The target was a bacterial hydrogenase formation chaperone of the HypC/HybG/HupF family: MCLAVPYRIISKDKNKAIADVFGVKKEIDIRIIEDVKIDEYVLVHAGFAIQRVSQEEAKETLELLTELCENVE

The starting binder was a nanobody of 119 residues: QVKLEESGGGLVQAGRSLRLSCAASEHFSNFLLIGWFRQAPGKERESVAVIIIDDDYISYADSVKGRFTISRDNAKKTLYLQMNSLKPEDTAVYYCAALPEDDPDGFSWGQGTQVTVSS

Predicted starting complex, target first:
Amino acid sequence: MCLAVPYRIISKDKNKAIADVFGVKKEIDIRIIEDVKIDEYVLVHAGFAIQRVSQEEAKETLELLTELCENVE
Amino acid sequence: QVKLEESGGGLVQAGRSLRLSCAASEHFSNFLLIGWFRQAPGKERESVAVIIIDDDYISYADSVKGRFTISRDNAKKTLYLQMNSLKPEDTAVYYCAALPEDDPDGFSWGQGTQVTVSS
């Protein structure tokens, strides 16, 4: 199983949002985190946004994930 | 409607431990998730620890990893939060919350229990 992947929020509607990572878009549930905003980054598991992360932390995690996924193939 | 009732809060010295309990009115299999949230004065409410019921996935806030442990007893319909190595920064009202599987707008919250950590 991959680590929880940080996604950027690009649009939202009520309890759902469209989030993006590396150009891949996914619909996620945003009910755990109060008032998630456009352009924030979140960790996702089982279709839920489970934690808000800073821009800096998201960038670092995405760089690490890119390195790890390249090495595992 | 789901009812949630927290207990176990109080005043405690830094470095000590507390255990919170949350009694639910329904079996946990009726929920998509259940967890602990907290709100310090003047700050937004934040998740502390959550369990996604379907696969028993547990997520902790970075600030509590290694110190707090979430657990549950399905037979007793009770959720727990063991809080070790408490810091003044952990001072907040702690809420138990559940998301019922059959109600997409239905996050249910307890009344909250105050935890105060003195230095």
């Amino acid at each position: 199983m991959c680590l929880a992947v940080p996604y950027r929020i690009i649009s939202k509607d009520k309890n759902k949002a469209i989030a993006d990572v590396f150009g891949v878009k996914k619909e996620i549930d945003i009910r755990i985190i109060e008032d998630v905003k456009i352009d924030e980054y979140v960790l996702v598991h089982a279709g839920f946004a489970i934690q808000r992360v800073s821009q800096e932390e998201a960038k670092e995690t995405l760089e690490l994930l890119t390195e790890l996924c390249e090495n595992v193939e | 409607q789901v009812k949630l009732e927290e207990s176990g809060g109080g005043l405690v010295q830094a470095g000590r431990s507390l255990r919170l309990s949350c009694a639910a009115s329904e079996h946990f299999s009726n929920f998509l998730l259940i967890g602990w949230f907290r709100q310090a004065p003047g700050k937004e409410r934040e998740s502390v620890a959550v369990i996604i019921i379907d696969d028993d996935y547990i997520s902790y806030a970075d600030s509590v990893k290694g110190r707090f442990t979430i657990s549950r007893d399905n037979a007793k319909k009770t959720l727990y939060l063991q809080m070790n190595s408490l810091k003044p920064e952990d001072t907040a009202v702690y809420y138990c919350a559940a998301l019922p599987e059959d109600d997409p707008d239905g996050f249910s919250w307890g009344q909250g229990t105050q935890v105060t950590v003195s230095s």

The site included the target's hydrophobic L3, A4, I32, F48 and I50, its polar N15, H45 and Q51, and charged residues such as K16, D29, R31, E34 and R52. Residues are numbered sequentially along each chain, without an antibody numbering scheme. All structures and binding effects described here came from computation, not from experiment.

Round 1 applied Y57L+D105R to the starting design, which had no reliable pose from which to read contacts. The variant was inferior by the score and was dropped. It had traded a CDR2 aromatic ring for a branched side chain and reversed a CDR3 charge, but its pose was also uncertain, leaving the loss unexplained.

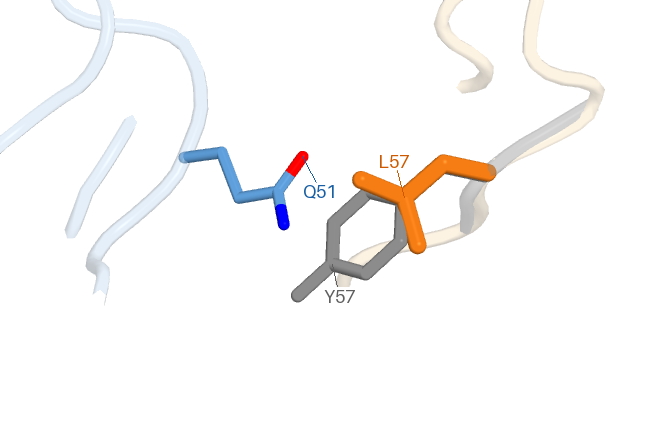
Y57L near target Q51, with the old binder overlaid on the new pose, the old side chain gray, the new one orange and target residues blue. Each close-up shows one of several predicted models, with close polar atoms joined by dashes; the text goes by what most predictions agree on, which may be fewer bonds.

Round 2 tried Y57N+P104W on the same start, where neither old residue had known partners. Binding was predicted to be weaker, so the start remained the running best. A small amide in CDR2 and a bulky indole in CDR3 produced no dependable pose to interpret.

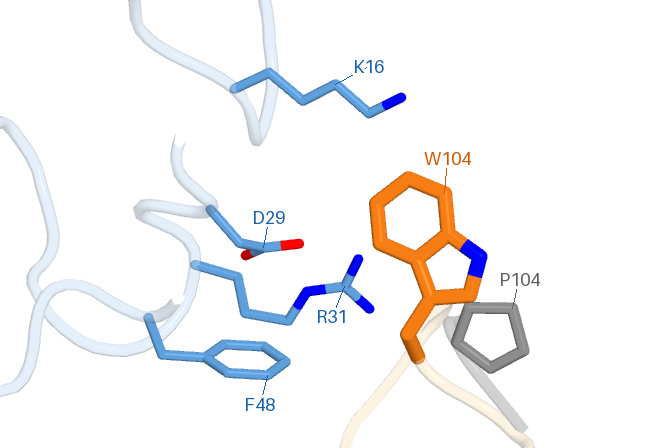
P104W with target K16, D29, R31 and F48, the old binder overlaid on the new pose.

In round 3, P104L+D105Q removed a proline and a negative charge from CDR3, again with the old contacts unknown. The score was about unchanged, and the swaps were not kept. The binder's placement remained unresolved.

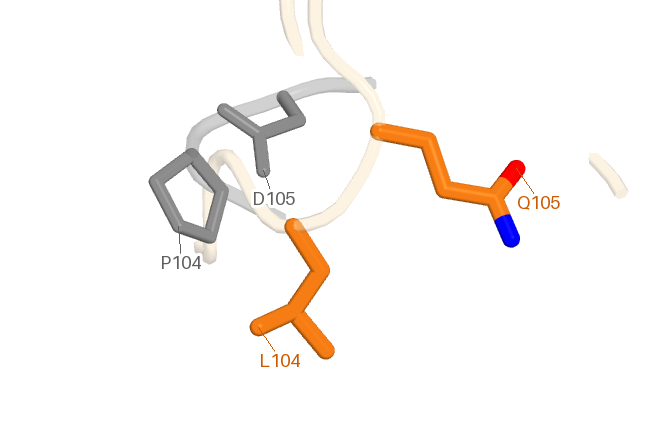
P104L+D105Q, with the old binder overlaid on the new pose.

Round 4 made Y57F+P104E in the still unplaced starting design. This variant was predicted to bind more tightly and became the running best. A credible pose emerged, with binder F57 against target H45 and I50, while binder E104 made no lasting contact. Removing the tyrosine hydroxyl may have suited the ring to a partly hydrophobic surface, although neither swap was tested alone.

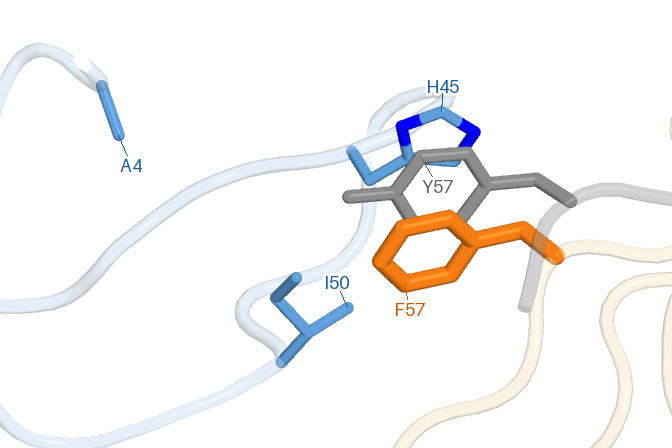
Y57F beside target A4, H45 and I50.

In round 5, S59R replaced a CDR2 serine that hydrogen-bonded to the backbone of target I50. Predicted binding stayed about level, and serine was retained. Arginine preserved the bond and also lay against target I32 and I50. The cost of ordering a long, charged side chain may have offset the added packing.

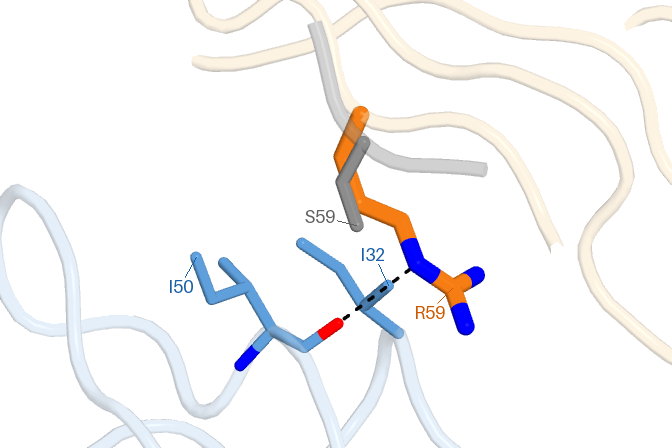
S59R beside target I32 and I50.

Round 6 tested L99F, at a CDR3 leucine resting on target R31 and F48. The result was inferior by the score, and leucine stayed. The variant could not be placed reliably, so a poor fit of the larger, stiffer ring was only a possible explanation.

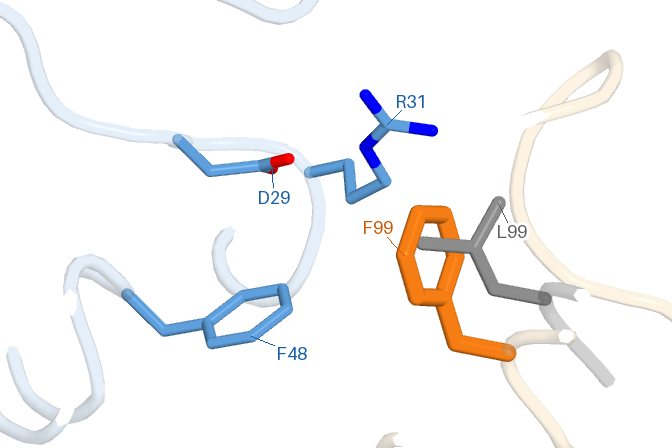
L99F with target D29, R31 and F48.

Round 7 combined V50A+S59D in CDR2, where the valine touched target I32 and the serine bonded to the backbone of target I50. Predicted to bind far more weakly, the pair was discarded. No trustworthy pose remained. Alanine could have removed hydrophobic packing, and aspartate could have been a poor partner for the target backbone, but the two effects could not be separated.

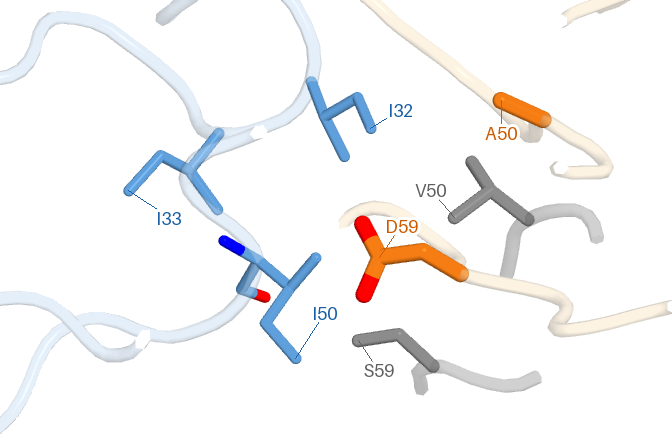
V50A+S59D with target I32, I33 and I50.

In round 8, F107P replaced a CDR3 ring that lay against target R31. The swap was superior by the score and was carried forward. Proline touched both R31 and I32 of the target, and the framework joined in: binder F37 met target I32, binder E44 formed a salt bridge with target R52, and binder S47 hydrogen-bonded to the backbone of target I50. Binder I52 lost contact with target A46. The compact, rigid proline probably let the nanobody settle with its framework closer to the site.

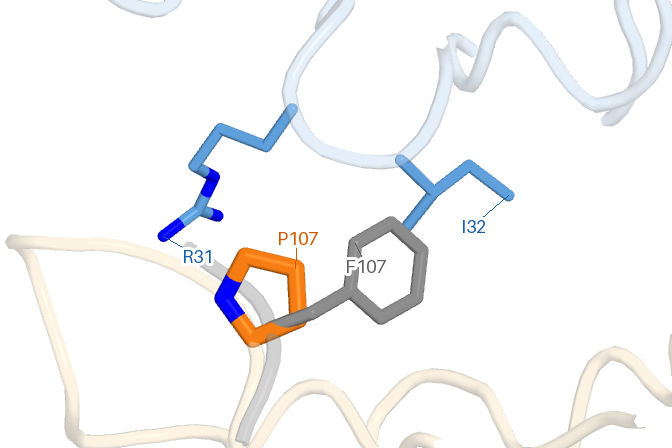
F107P with target R31 and I32, the old binder overlaid on the new pose.

Round 9 repeated L99F on the new running best, whose leucine still contacted target R31 and F48. This time the variant was far inferior by the score, and it was set aside. Phenylalanine touched target R31 and I32 but not F48. Binder S47 lost its hydrogen bond, and binder P107 left target I32, suggesting that the ring displaced its neighbors.

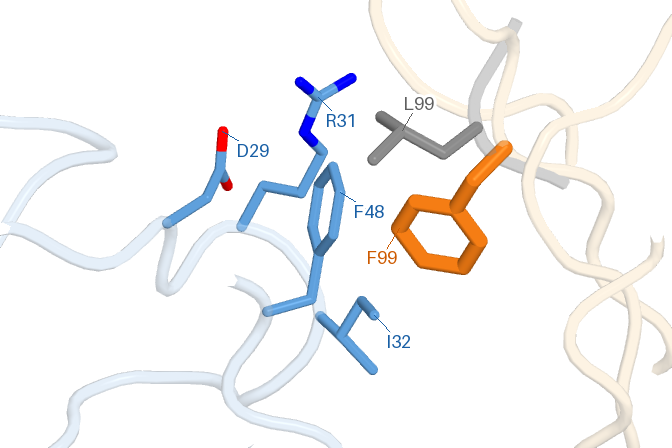
L99F among target D29, R31, I32 and F48.

Round 10 introduced V50W, at a binder valine that by now only grazed target I50. Binding was predicted to be much weaker, and valine was kept. The pose became uncertain. Light contact need not mean spare room, and tryptophan was probably too large for the space.

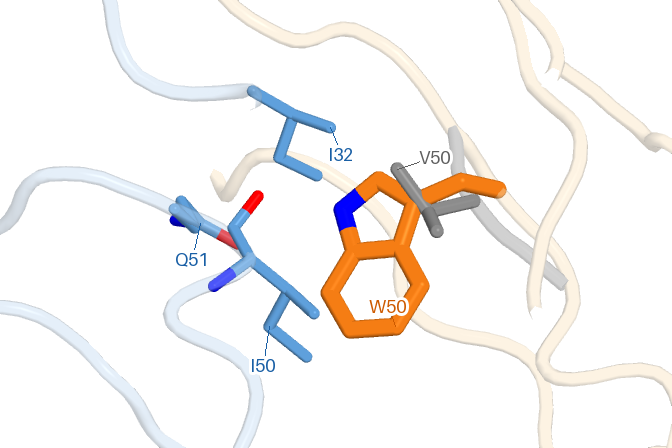
V50W overlaid on the earlier pose, with target I32, I50 and Q51.

Round 11 brought D55W+D103I. Binder D55 had hydrogen-bonded to target H45, and the backbone of binder D103 to target R31. The pair proved far inferior by the score and was rejected. With no reliable pose, the cause stayed open, though tryptophan could not accept a hydrogen bond as aspartate could, and isoleucine might have reshaped CDR3.

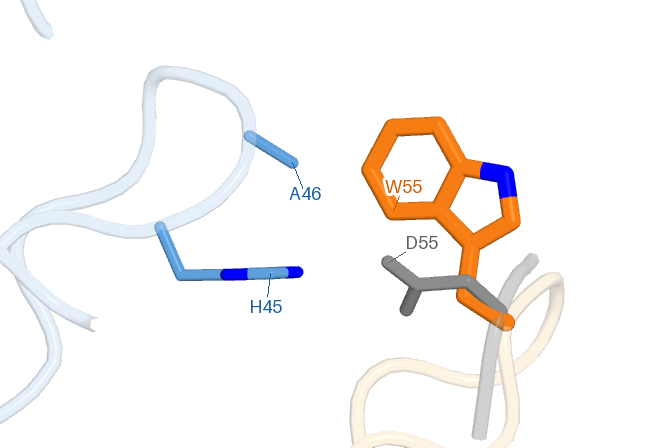
D55W overlaid on the earlier pose, with target H45 and A46.

In round 12, L33Y changed a CDR1 leucine that sat against target I32. The variant was predicted to bind more weakly and was not adopted. Tyrosine kept that contact and reached target F48, while binder V50 met target I32 and binder D62 bonded to target Q51. However, the binder lost the E44 salt bridge, the S47 hydrogen bond and the contact of P107 with target I32. The larger residue seemed to gain local packing by shifting the rest of the interface.

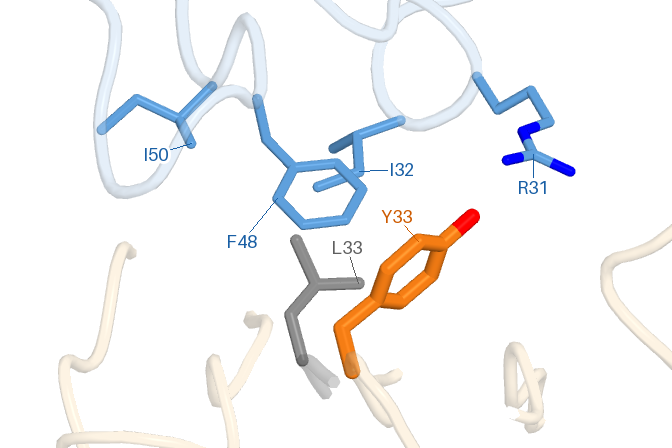
L33Y among target R31, I32, F48 and I50.

Round 13 paired L32E+L99Q. Both binder leucines touched target F48, and L99 also touched target R31. By the score the variant was inferior, so both stayed. Glutamate still met target F48, but glutamine held only R31. Binder L33 and D55 gained packing on target F48 and H45, respectively, while binder P107 lost target I32. Polar side chains were plausibly poorer covers for the target's phenyl ring, though neither swap could be blamed alone.

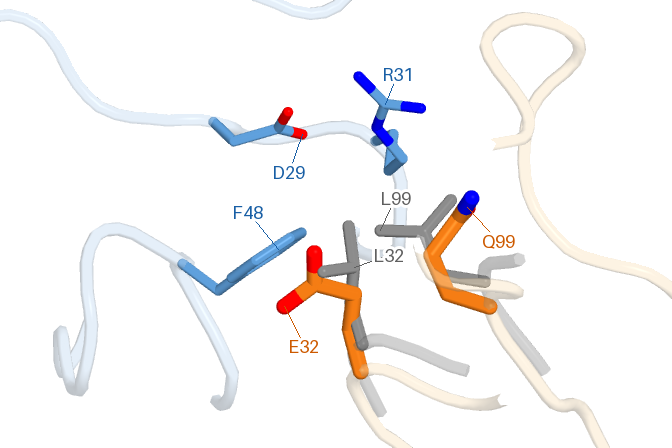
L32E+L99Q with target D29, R31 and F48.

Round 14 examined I58T, at a CDR2 position with no persistent target contact. Predicted binding hardly moved, and the running best was unchanged. Threonine found no steady partner either, consistent with a side chain outside the interface.

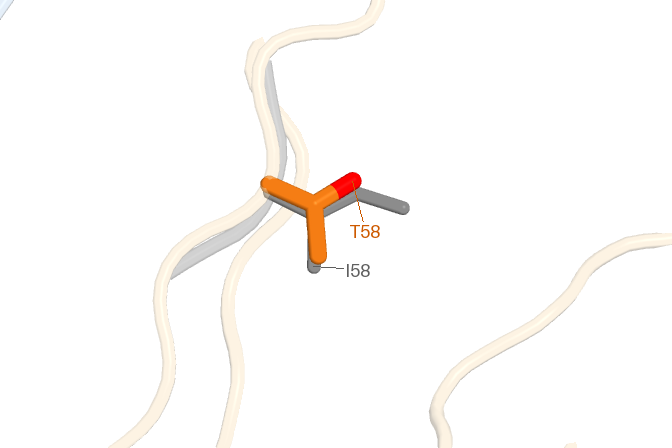
I58T, with no target residue close enough to be drawn.

Round 15 made L33F+P107L, where binder L33 touched target I32 and binder P107 touched target R31 and I32. The combination was inferior by the score and was dropped. Phenylalanine spread across target R31, I32 and F48, and binder V50 reached target I32, but the new leucine kept only R31. The framework bonds from E44 and S47 disappeared, as they had with L33Y. That resemblance pointed to the ring at position 33, although losing proline may also have mattered.

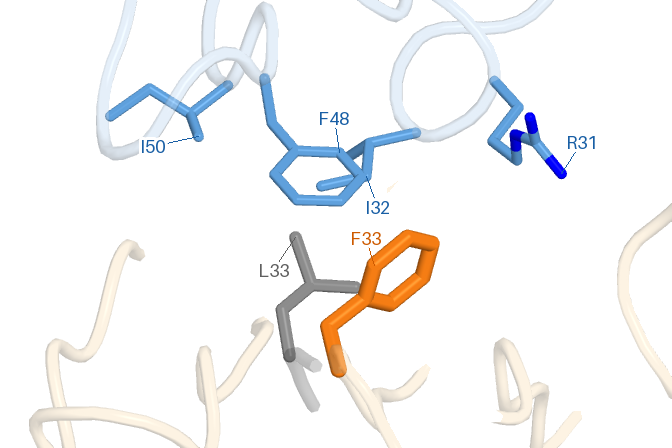
L33F among target R31, I32, F48 and I50.

In round 16, G106H added a side chain to a CDR3 glycine that just brushed target R31. Tighter binding was predicted, and histidine entered the running best. It made no stable target contact itself, while binder S47 gained packing against target Q51. The contacts did not clearly explain the gain, which may have come indirectly through loop shape.

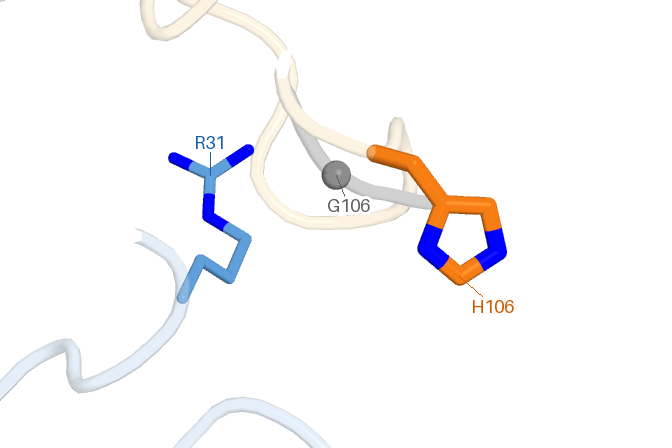
G106H near target R31.

Round 17 tested L33Y+F57S. Binder L33 lay on target I32, and binder F57 now lay on target L3, A4 and H45. The variant was predicted to bind far more weakly and was discarded. It had no dependable pose. Tyrosine had already been unfavorable alone, and removing the ring at position 57 probably compounded the loss.

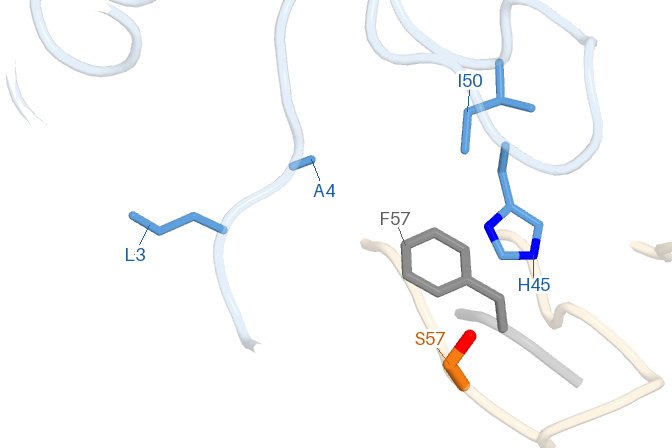
F57S with target L3, A4, H45 and I50.

Round 18 introduced L32I+I52F, where binder L32 touched target F48 and binder I52 touched target H45. The pair was superior by the score, and both swaps were kept. Binder I32 stayed on target F48, binder F52 spanned target H45, F48 and I50, and binder L99 gained target I32. The broad ring plausibly filled out the hydrophobic interface, although its contribution was not isolated.

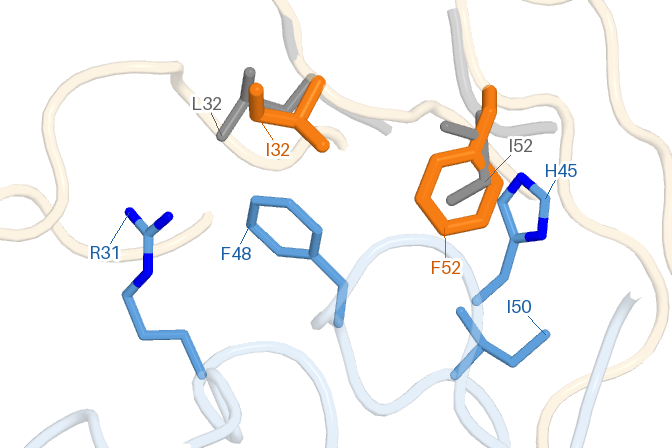
L32I+I52F with target R31, H45, F48 and I50.

In round 19, P100E replaced a CDR3 proline whose backbone hydrogen-bonded to target R31. Much weaker binding was predicted, and proline remained. Glutamate had no steady contact, and binder S47, V50 and F57 lost packing on target Q51, I50 and A4, respectively. A new backbone bond from binder R45 to target E34, and contact between binder F52 and target A46, did not compensate. Proline had probably held the loop in a shape suited to target R31.

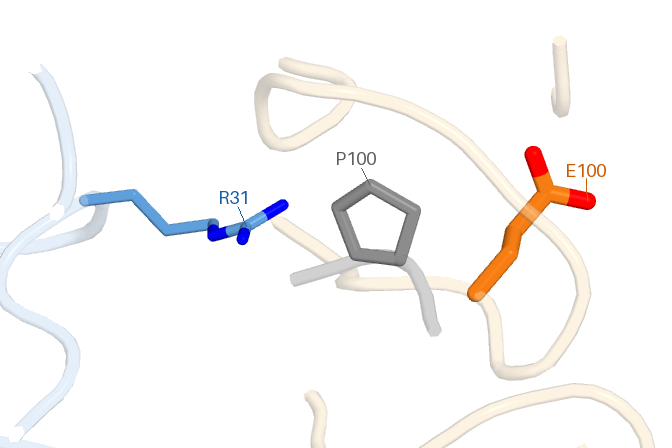
P100E near target R31.

The best design overall was that of round 18, carrying L32I+I52F+Y57F+P104E+G106H+F107P: QVKLEESGGGLVQAGRSLRLSCAASEHFSNFILIGWFRQAPGKERESVAVIFIDDDFISYADSVKGRFTISRDNAKKTLYLQMNSLKPEDTAVYYCAALPEDDEDHPSWGQGTQVTVSS

It was far superior to the start by the score, and its interface was predicted with moderate confidence.

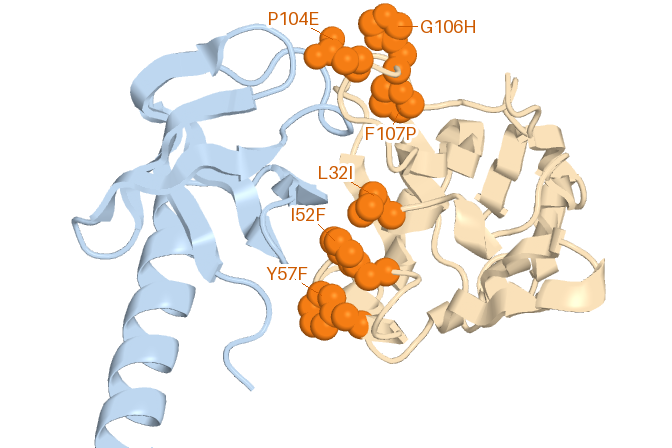
The final complex, with the target pale blue, the binder pale orange and side chains that differ from the start as orange spheres.

The predictions favored a closely fitted hydrophobic surface over target I32, F48 and I50. On the binder, that meant aliphatic residues at positions 32, 33, 50 and 99, supported by framework F37. Phenylalanine was favored at binder positions 52 and 57, each introduced with another swap. Both rings met target H45, with the first extending to target F48 and I50 and the second to target L3 and A4.

Around this core, the favored CDR3 had prolines at 100 and 107 and histidine at 106. It held target R31 through the backbones of P100, D102 and D105, while its D103 formed a salt bridge with target K16 and a backbone bond to target N15. Binder D55 hydrogen-bonded to target H45, and framework S47 to the backbone of target I50. Framework E44 and R45 paired with target R52 and E34, respectively, although binder D62 remained near the like charge of target E57.

The predictions disfavored aromatic rings at binder positions 33, 50 and 99, and glutamate in place of P100. They also went against paired swaps that made binder positions 32 and 99 polar, replaced both D55 and D103 with hydrophobic residues, or shrank V50 while making position 59 acidic. Extra local packing was not favored when it came at the expense of the framework's polar bonds.